# Shaping a nanobody against a RelE/ParE family toxin

The target was a bacterial toxin of the RelE/ParE family, part of a type II toxin-antitoxin system. The site was largely helical, with neighbouring strands and loops, and mixed hydrophobic and charged side chains.

Target sequence: MRIFKTKWFAREASSHGISDDELYQAIQSALQGKVVDLGGGVYKKRLNKNRDRAIILTKSAGYWFYTFLYAKQDMANINHRELMGFRELAKHYANLSEEKTTVLVKSKELVEIYDDSKK

Starting nanobody (VHH): QVQLVESGGGMVQPGGSLRLSCAASGFTFEDYGMSWVRRAPGKGPEWVSTIYIDGIYASYADSVKGRFTISRDNAKNTLYLQMNSLKPEDTALYYCARGSRPFFFLDLAHWGQGTQVTVSS

Folding the sequences together gives this model.
């Protein structure tokens, strides 16, 4: 299992006080069904004592990408056009090669927070 | 303030090539998906291409696939459109456009003034 966050998400999570450990634990709970499935490989998860929402994309059963973070008080829901955009991004991540993933990590467009192949 | 300044337009014969540039300022360029939109004479805007914040994934209108390539240089705050195999129907005013907020691209909110591309024999 591998877990990533985008550069943009990493900056927002830091400003909201959300640690990588919380992001890891949230994926563990999502695997047990404690998540909202928005379709097309897009998931919504509560974070930061239910103050925040994360949009998480999956490539397959083993790859998770934190992409967008918002405060509950600032938005009730993502709108339909935004959800369509997230579904397009899920297709993008699902089609990434390992070489292109490495390029994104090296350029810091993605930050890896967990890789169980290295445990 | 958000500023988008397009350049690189001009007159070219069918089959020719042009490279458009868009200089961006007044916002954190690397946080936004960027698009090209064109307006042919007497027509409304037509979406051409979008590039995501990672600089790798891009999408294109069917009318330009295989001929146009969108790219970005986040270090220079610049968006590009390489246009090859140009046709008379590509004649339009080309705009650089930014999404309404970080990450999103389908709700375009800011445009430049455009650069004219004319394809004629």
């Amino acid at each position: 299992m591998r877990i990533f966050k985008t550069k943009w998400f990493a900056r927002e999570a830091s400003s909201h006080g959300i640690s990588d450990d919380e992001l890891y634990q949230a994926i563990q709970s999502a695997l047990q069904g404690k998540v909202v499935d928005l379709g097309g490989g897009v998931y919504k998860k509560r974070l930061n004592k239910n103050r925040d929402r994360a949009i998480i994309l999956t490539k397959s059963a083993g790859y998770w990408f934190y992409t967008f973070l918002y405060a509950k008080q600032d938005m009730a829901n993502i709108n339909h056009r935004e959800l369509m955009g997230f579904r397009e991004l899920a297709k993008h991540y699902a089609n990434l090669s390992e070489e292109k993933t490495t390029v994104l990590v090296k350029s810091k467009e993605l930050v890896e927070i967990y890789d169980d192949s290295k445990k | 303030q958000v500023q988008l300044v397009e350049s690189g337009g001009g007159m070219v014969q069918p089959g020719g090539s042009l490279r458009l540039s868009c200089a961006a300022s007044g916002f954190t360029f690397e946080d936004y998906g960027m698009s090209w939109v064109r307006r042919a004479p007497g027509k409304g805007p037509e979406w051409v291409s979008t590039i995501y914040i990672d600089g790798i994934y891009a999408s294109y209108a069917d009318s330009v696939k295989g001929r146009f390539t969108i790219s970005r240089d986040n270090a220079k705050n610049t968006l590009y459109l390489q246009m090859n195999s140009l046709k008379p129907e590509d004649t339009a005013l080309y705009y650089c456009a930014r999404g309404s907020r970080p990450f999103f691209f389908l709700d375009l909110a800011h445009w430049g003034q455009g650069t004219q591309v004319t394809v004629s024999s």

All structures and binding changes described here were computed by a model, not observed in experiments. Numbering runs sequentially along each chain, without an antibody scheme. Every substitution was made in the binder, and each round was built on and compared with the best design so far.

## The CDR2 and CDR3 contacts

Round 1 combined p.Tyr52Gly and p.Arg101Tyr. In CDR2, Tyr52 had rested against target Leu89; in CDR3, Arg101 had touched target Met75 and formed a salt bridge with Glu82. The variant was predicted to bind much worse. It could not be placed reliably, so blaming lost packing or charge pairing remained conjecture.

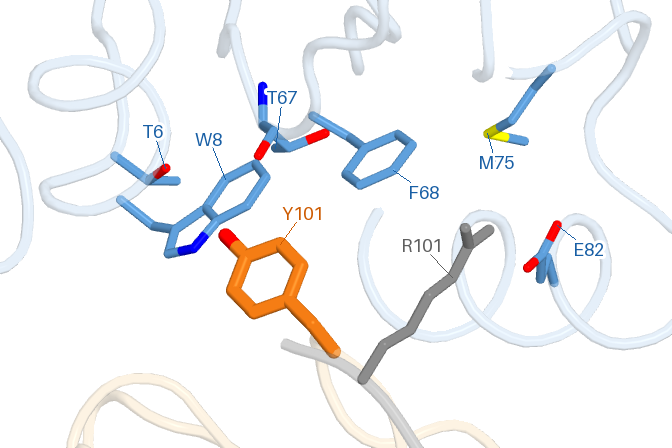
The p.Arg101Tyr substitution, overlaid on the earlier pose near target Met75 and Glu82, with the old side chain gray, the new orange and the target blue. The close-ups each come from a single predicted structure, whose polar contacts are dashed; the text goes by what most predictions agree on, which may be fewer bonds.

Round 2 made p.Asp107Leu, replacing a CDR3 aspartate that formed a salt bridge with target Arg81. Predicted binding worsened. Leucine only grazed target Asn79 and Arg81, probably offering little in exchange for the lost charge attraction.

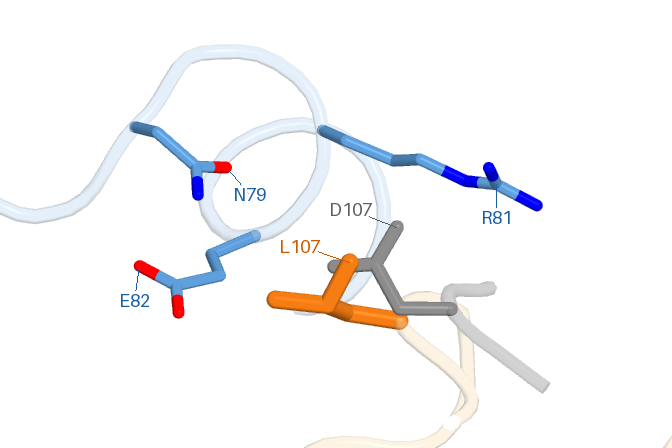
The p.Asp107Leu substitution beside target Asn79, Arg81 and Glu82.

Round 3 introduced p.Tyr57Asp in CDR2, where the tyrosine had leaned on target His92. This design was predicted to bind far worse. No dependable pose emerged, but a short, charged side chain plausibly made a poor replacement for a broad ring.

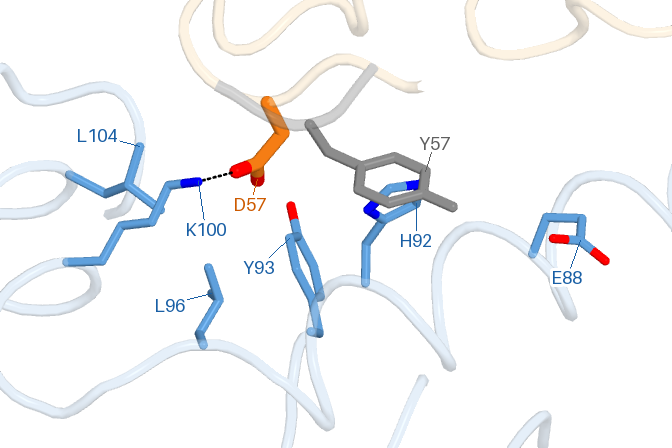
The p.Tyr57Asp substitution near target His92, Tyr93 and Leu96.

Round 4 paired p.Tyr57Phe, at that same His92 contact, with p.Phe104Ser in CDR3, where the ring had touched target Phe68, Glu82 and Phe86. The pair was predicted to bind better, and both were carried forward.

The binder shifted. Its Phe57 lay among target Leu89, His92, Tyr93 and Leu96, while its Ser104 hydrogen-bonded to target Glu82. Binder Asp31 and Asp54 gained hydrogen bonds to target Trp8 and Tyr93, respectively, although binder Glu30 lost its salt bridge to target Lys7. A nonpolar ring may have suited the largely hydrophobic patch, and a small hydroxyl-bearing residue the glutamate, but neither substitution could be credited alone.

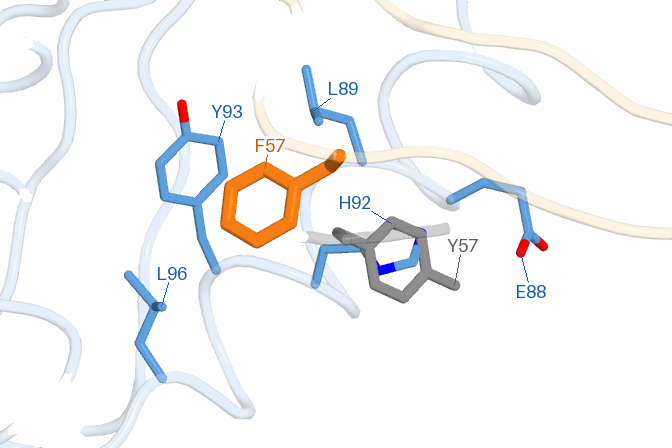
The p.Tyr57Phe substitution among target Leu89, His92, Tyr93 and Leu96.

Round 5 applied p.Ser104Asn to the serine now bonded to target Glu82. Predicted binding was about the same, and serine stayed. Asparagine still touched the glutamate without the hydrogen bond, suggesting that this bond was dispensable.

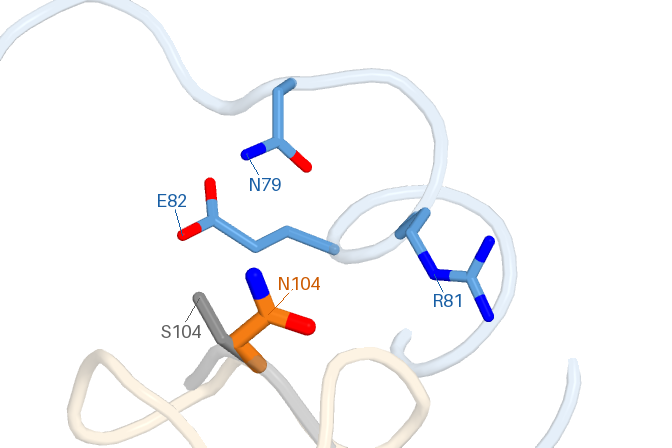
The p.Ser104Asn substitution near target Asn79, Arg81 and Glu82.

## Around target Trp8, Leu89 and Tyr93

Round 6 joined p.Asp54Tyr with the reversion p.Phe57Tyr. Binder Asp54 had bonded to target Tyr93, and Phe57 had covered the patch from target Leu89 to Leu96. The result was predicted to bind worse. Tyr54 reached target Thr6 and Leu89, Tyr57 kept only Leu89 and His92, and binder Ala58 and Ser59 lost hydrogen bonds to target His92. CDR2 appeared less well seated, through either change or both.

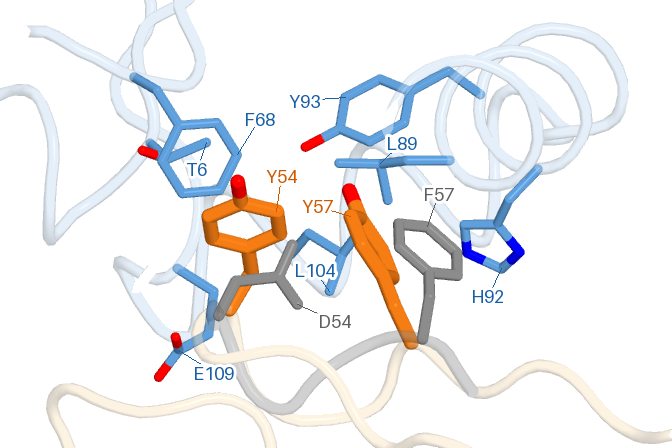
The p.Asp54Tyr and p.Phe57Tyr substitutions near target Thr6, Leu89, His92 and Tyr93.

Round 7 tested p.Ile53Leu and p.Arg101Leu. The CDR2 isoleucine had contacted target Trp8, and the arginine target Met75 and Glu82. Binding was predicted to be worse. In a shifted pose, Leu53 merely brushed target Trp8 and Glu109, while Leu101 met target Phe68. The salt bridge and the hydrogen bonds to target Trp8 and Tyr93 disappeared, probably outweighing the new packing.

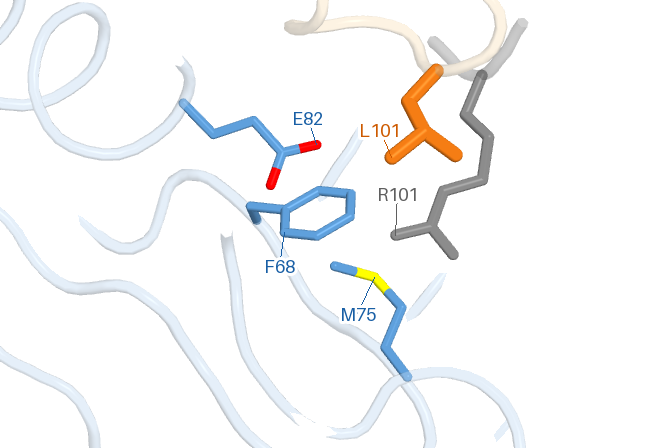
The p.Arg101Leu substitution near target Phe68, Met75 and Glu82, with the old binder overlaid on the new pose.

Round 8 made p.Tyr52His alone, changing the ring against target Leu89. The variant was predicted to bind worse. Histidine kept that contact, so the contacts gave no explanation; its smaller, more polar ring perhaps covered the leucine less well.

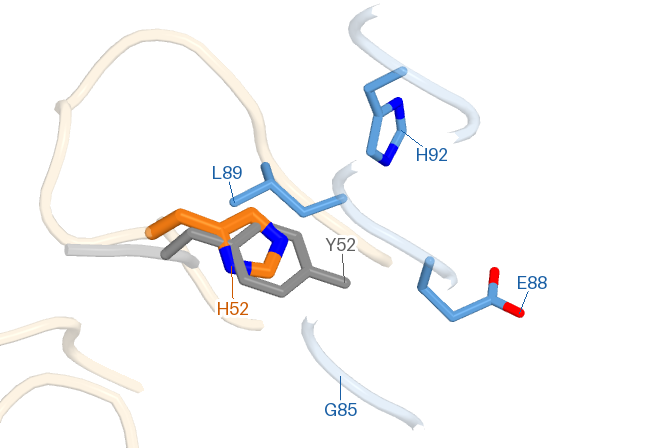
The p.Tyr52His substitution beside target Leu89 and His92.

## Along the helix bearing target Gly85

Round 9 combined p.Arg101Pro and p.Phe105Ile in CDR3. The arginine had engaged target Met75 and Glu82, and the phenylalanine had lain over target Gly85. Predicted binding became far worse, with no trustworthy pose. Proline removes the charge and restricts the backbone, while isoleucine lacks a flat face; either could have unsettled the loop.

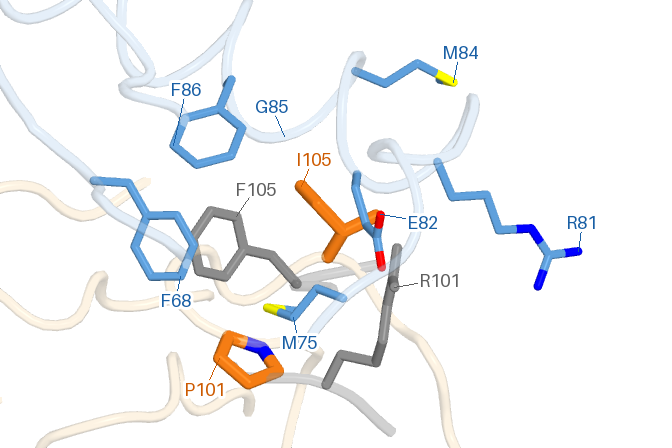
The p.Arg101Pro and p.Phe105Ile substitutions, overlaid on the earlier pose near target Met75, Glu82 and Gly85.

Round 10 put p.Asp54Tyr with p.Phe105Leu, altering the hydrogen-bond partner of target Tyr93 and the ring over target Gly85. This design was predicted to bind worse. Tyr54 touched target Thr6, Leu105 scarcely reached Gly85, and hydrogen bonds to target Trp8 and His92 were lost. New contacts from binder Phe103 to target Trp8 and Leu89 apparently did not compensate.

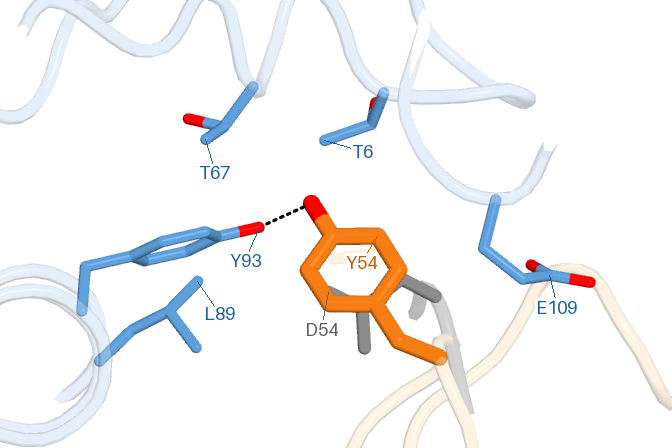
The p.Asp54Tyr substitution near target Thr6, Leu89 and Tyr93.

Round 11 introduced p.Ser59Gln in CDR2 and p.Leu106Tyr in CDR3. The serine had hydrogen-bonded to target His92, and the leucine had touched target Met84. The prediction was for worse binding. Gln59 bonded to target Glu88 instead, while Tyr106 met target Gly85 and made a backbone hydrogen bond with Arg81. Binder Asp31 and Ile53 lost interactions with target Trp8, suggesting that the larger side chains disturbed the fit elsewhere.

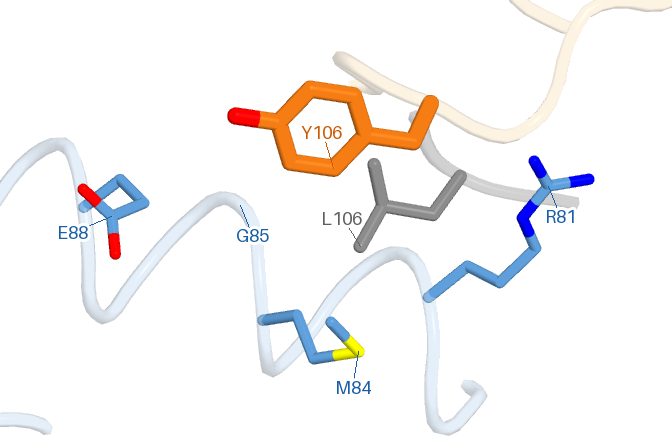
The p.Leu106Tyr substitution beside target Arg81, Met84 and Gly85.

## CDR2 and its neighbouring loops

Round 12 made p.Ala58Tyr at a CDR2 residue whose backbone hydrogen-bonded to target His92. The variant was predicted to bind about equally well, and alanine was retained. The bond persisted, as would be expected of an interaction that did not use the side chain.

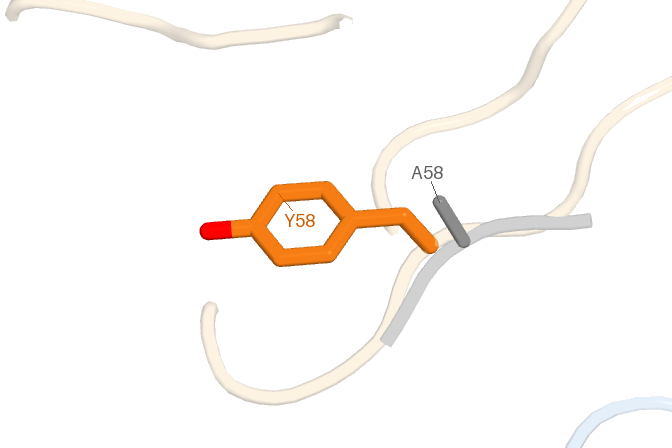
The p.Ala58Tyr substitution, with no target residue near enough to draw.

Round 13 paired p.Asp31Trp in CDR1 with p.Tyr52Glu. The aspartate had hydrogen-bonded to target Trp8, and the tyrosine had covered target Leu89. The pair was predicted to bind much worse. The pose moved, Trp31 found no stable partner, and CDR2 lost its hydrogen bonds to target His92. Glu52 still touched target Leu89, while binder Glu30 approached target Glu12. Placing charge beside a hydrocarbon and acid beside acid may have added to the cost.

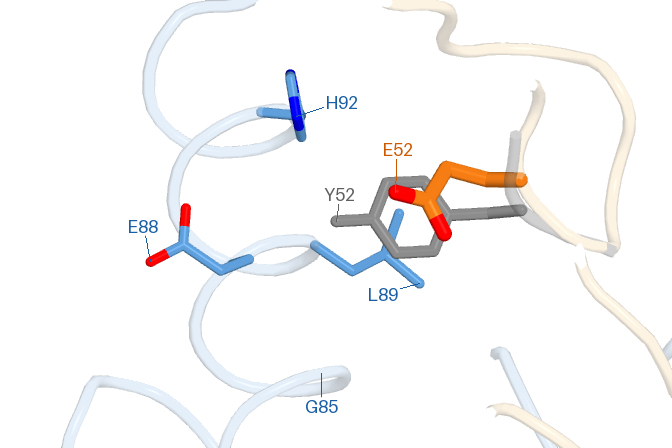
The p.Tyr52Glu substitution near target Glu88, Leu89 and His92.

Round 14 tested p.Ile56Phe and p.Phe105Lys. The CDR2 isoleucine had touched target Leu104 and Glu109, and the phenylalanine target Gly85. Modelled binding worsened. Phe56 added contact with target Tyr93, and Lys105 formed a salt bridge with target Glu88, but binder Ser104 parted from target Glu82. The gains seemingly did not repay the lost CDR3 contacts.

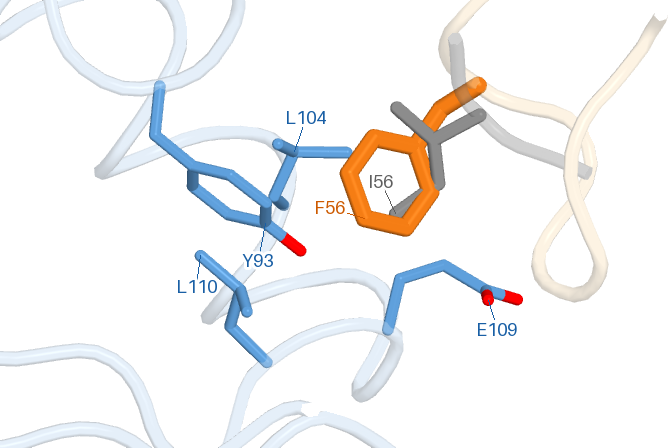
The p.Ile56Phe substitution among target Tyr93, Leu104 and Glu109.

## The pocket at target Phe68 and the adjoining helix

Round 15 made p.Phe103Tyr in CDR3, where the ring had sat among target Phe68, Met75, Ile78, Glu82 and Phe86. This variant was predicted to bind better and became the best design so far.

Tyr103 hydrogen-bonded to target Thr6 and nestled against Trp8, Thr67, Phe68, Phe86 and Leu89. Binder Asp107 gained a hydrogen bond to target Asn79, although the Glu30 salt bridge to target Arg11 and the Asp31 hydrogen bond to target Trp8 were lost. Since only a hydroxyl was added, the likely advantage was reaching a polar partner while preserving aromatic packing.

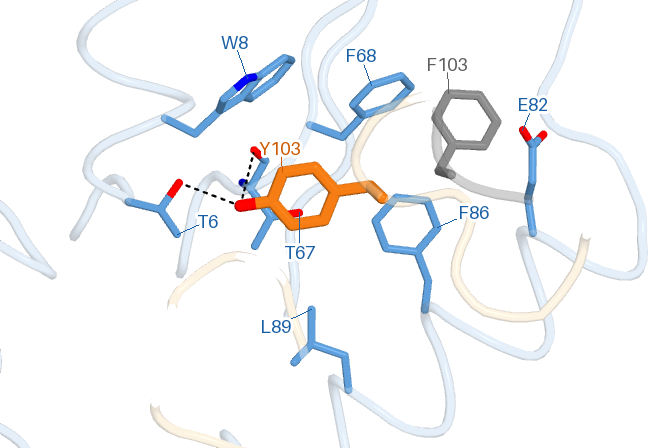
The p.Phe103Tyr substitution among target Thr6, Trp8, Phe68 and Phe86.

Round 16 combined p.Phe57Leu and p.Ser100Thr. The ring had contacted target Leu89, His92, Tyr93 and Leu96, whereas the CDR3 serine had hardly reached target Glu82. Predicted binding was essentially unchanged, and neither was kept. Leu57 met target His92, Tyr93 and Lys100, and Thr100 had no lasting contact. Position 57 seemed to tolerate another hydrophobic residue, perhaps helped by new contacts between binder Asp54 and target Leu104 and Glu109.

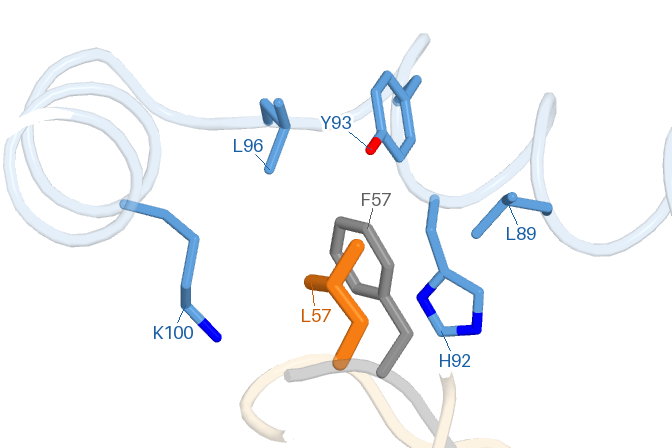
The p.Phe57Leu substitution near target His92, Tyr93 and Lys100.

Round 17 tried p.Phe105Leu alone, replacing a ring that now spanned target Gly85 and Leu89. The design was predicted to bind far worse. Leucine retained only the Gly85 contact. Glycine leaves an open patch on a helix, and a flat ring probably covered it better than a branched chain could.

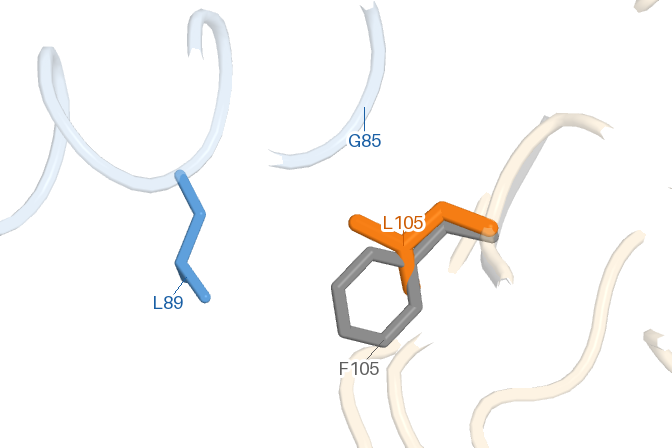
The p.Phe105Leu substitution against target Gly85 and Leu89.

Round 18 introduced p.Ser59Lys at the serine bonded to target His92. Much worse binding was predicted. Lysine formed a salt bridge with target Glu88, but the serine's bond vanished, along with those from binder Ala58 to target His92 and binder Ser104 to target Glu82. As with glutamine, a longer side chain apparently reached Glu88 at the expense of the surrounding fit.

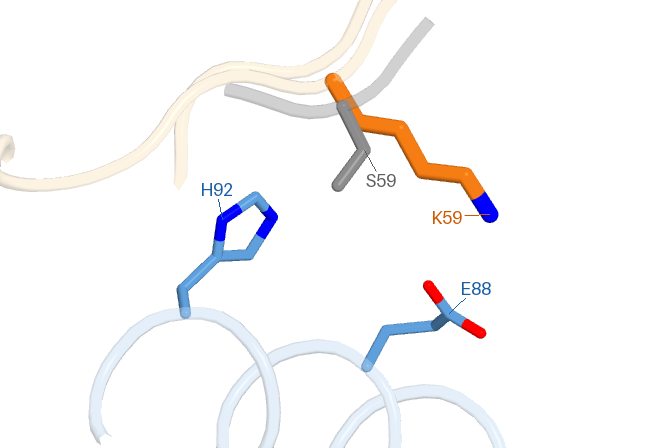
The p.Ser59Lys substitution beside target Glu88 and His92.

## The whole interface

The best design overall came from round 15 and carried p.Tyr57Phe, p.Phe103Tyr and p.Phe104Ser. It was predicted to bind far better than the starting nanobody, with moderate confidence in the modelled interface.

Final nanobody: QVQLVESGGGMVQPGGSLRLSCAASGFTFEDYGMSWVRRAPGKGPEWVSTIYIDGIFASYADSVKGRFTISRDNAKNTLYLQMNSLKPEDTALYYCARGSRPYSFLDLAHWGQGTQVTVSS

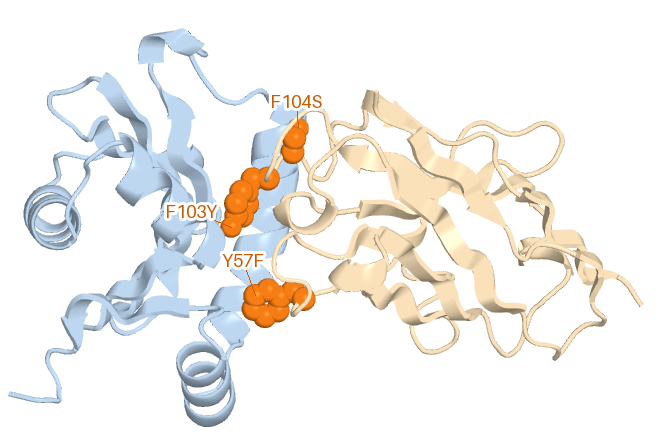
The final complex, with the target pale blue, the binder pale orange and the side chains from p.Tyr57Phe, p.Phe103Tyr and p.Phe104Ser as orange spheres.

The predictions favored an aromatic core on the binder: Tyr103 in the pocket at target Phe68 and Phe86, bonded to Thr6; Phe105 over target Gly85 and Leu89; and Tyr52 against target Leu89. Single substitutions supported each choice. Binder position 57 suited a hydrophobic side chain near target His92 and Tyr93, position 104 accepted serine or asparagine beside target Glu82, and position 58 contributed through its backbone.

Around that core, the predictions favored keeping binder Ser59 by target His92 and binder Asp107 near target Asn79 and Arg81. They also supported binder Asp54 and Arg101, facing target Tyr93 and Glu82, though only through paired substitutions. They disfavored acids at binder positions 52 and 57, removing the ring at 105, and trading established contacts for a salt bridge to target Glu88.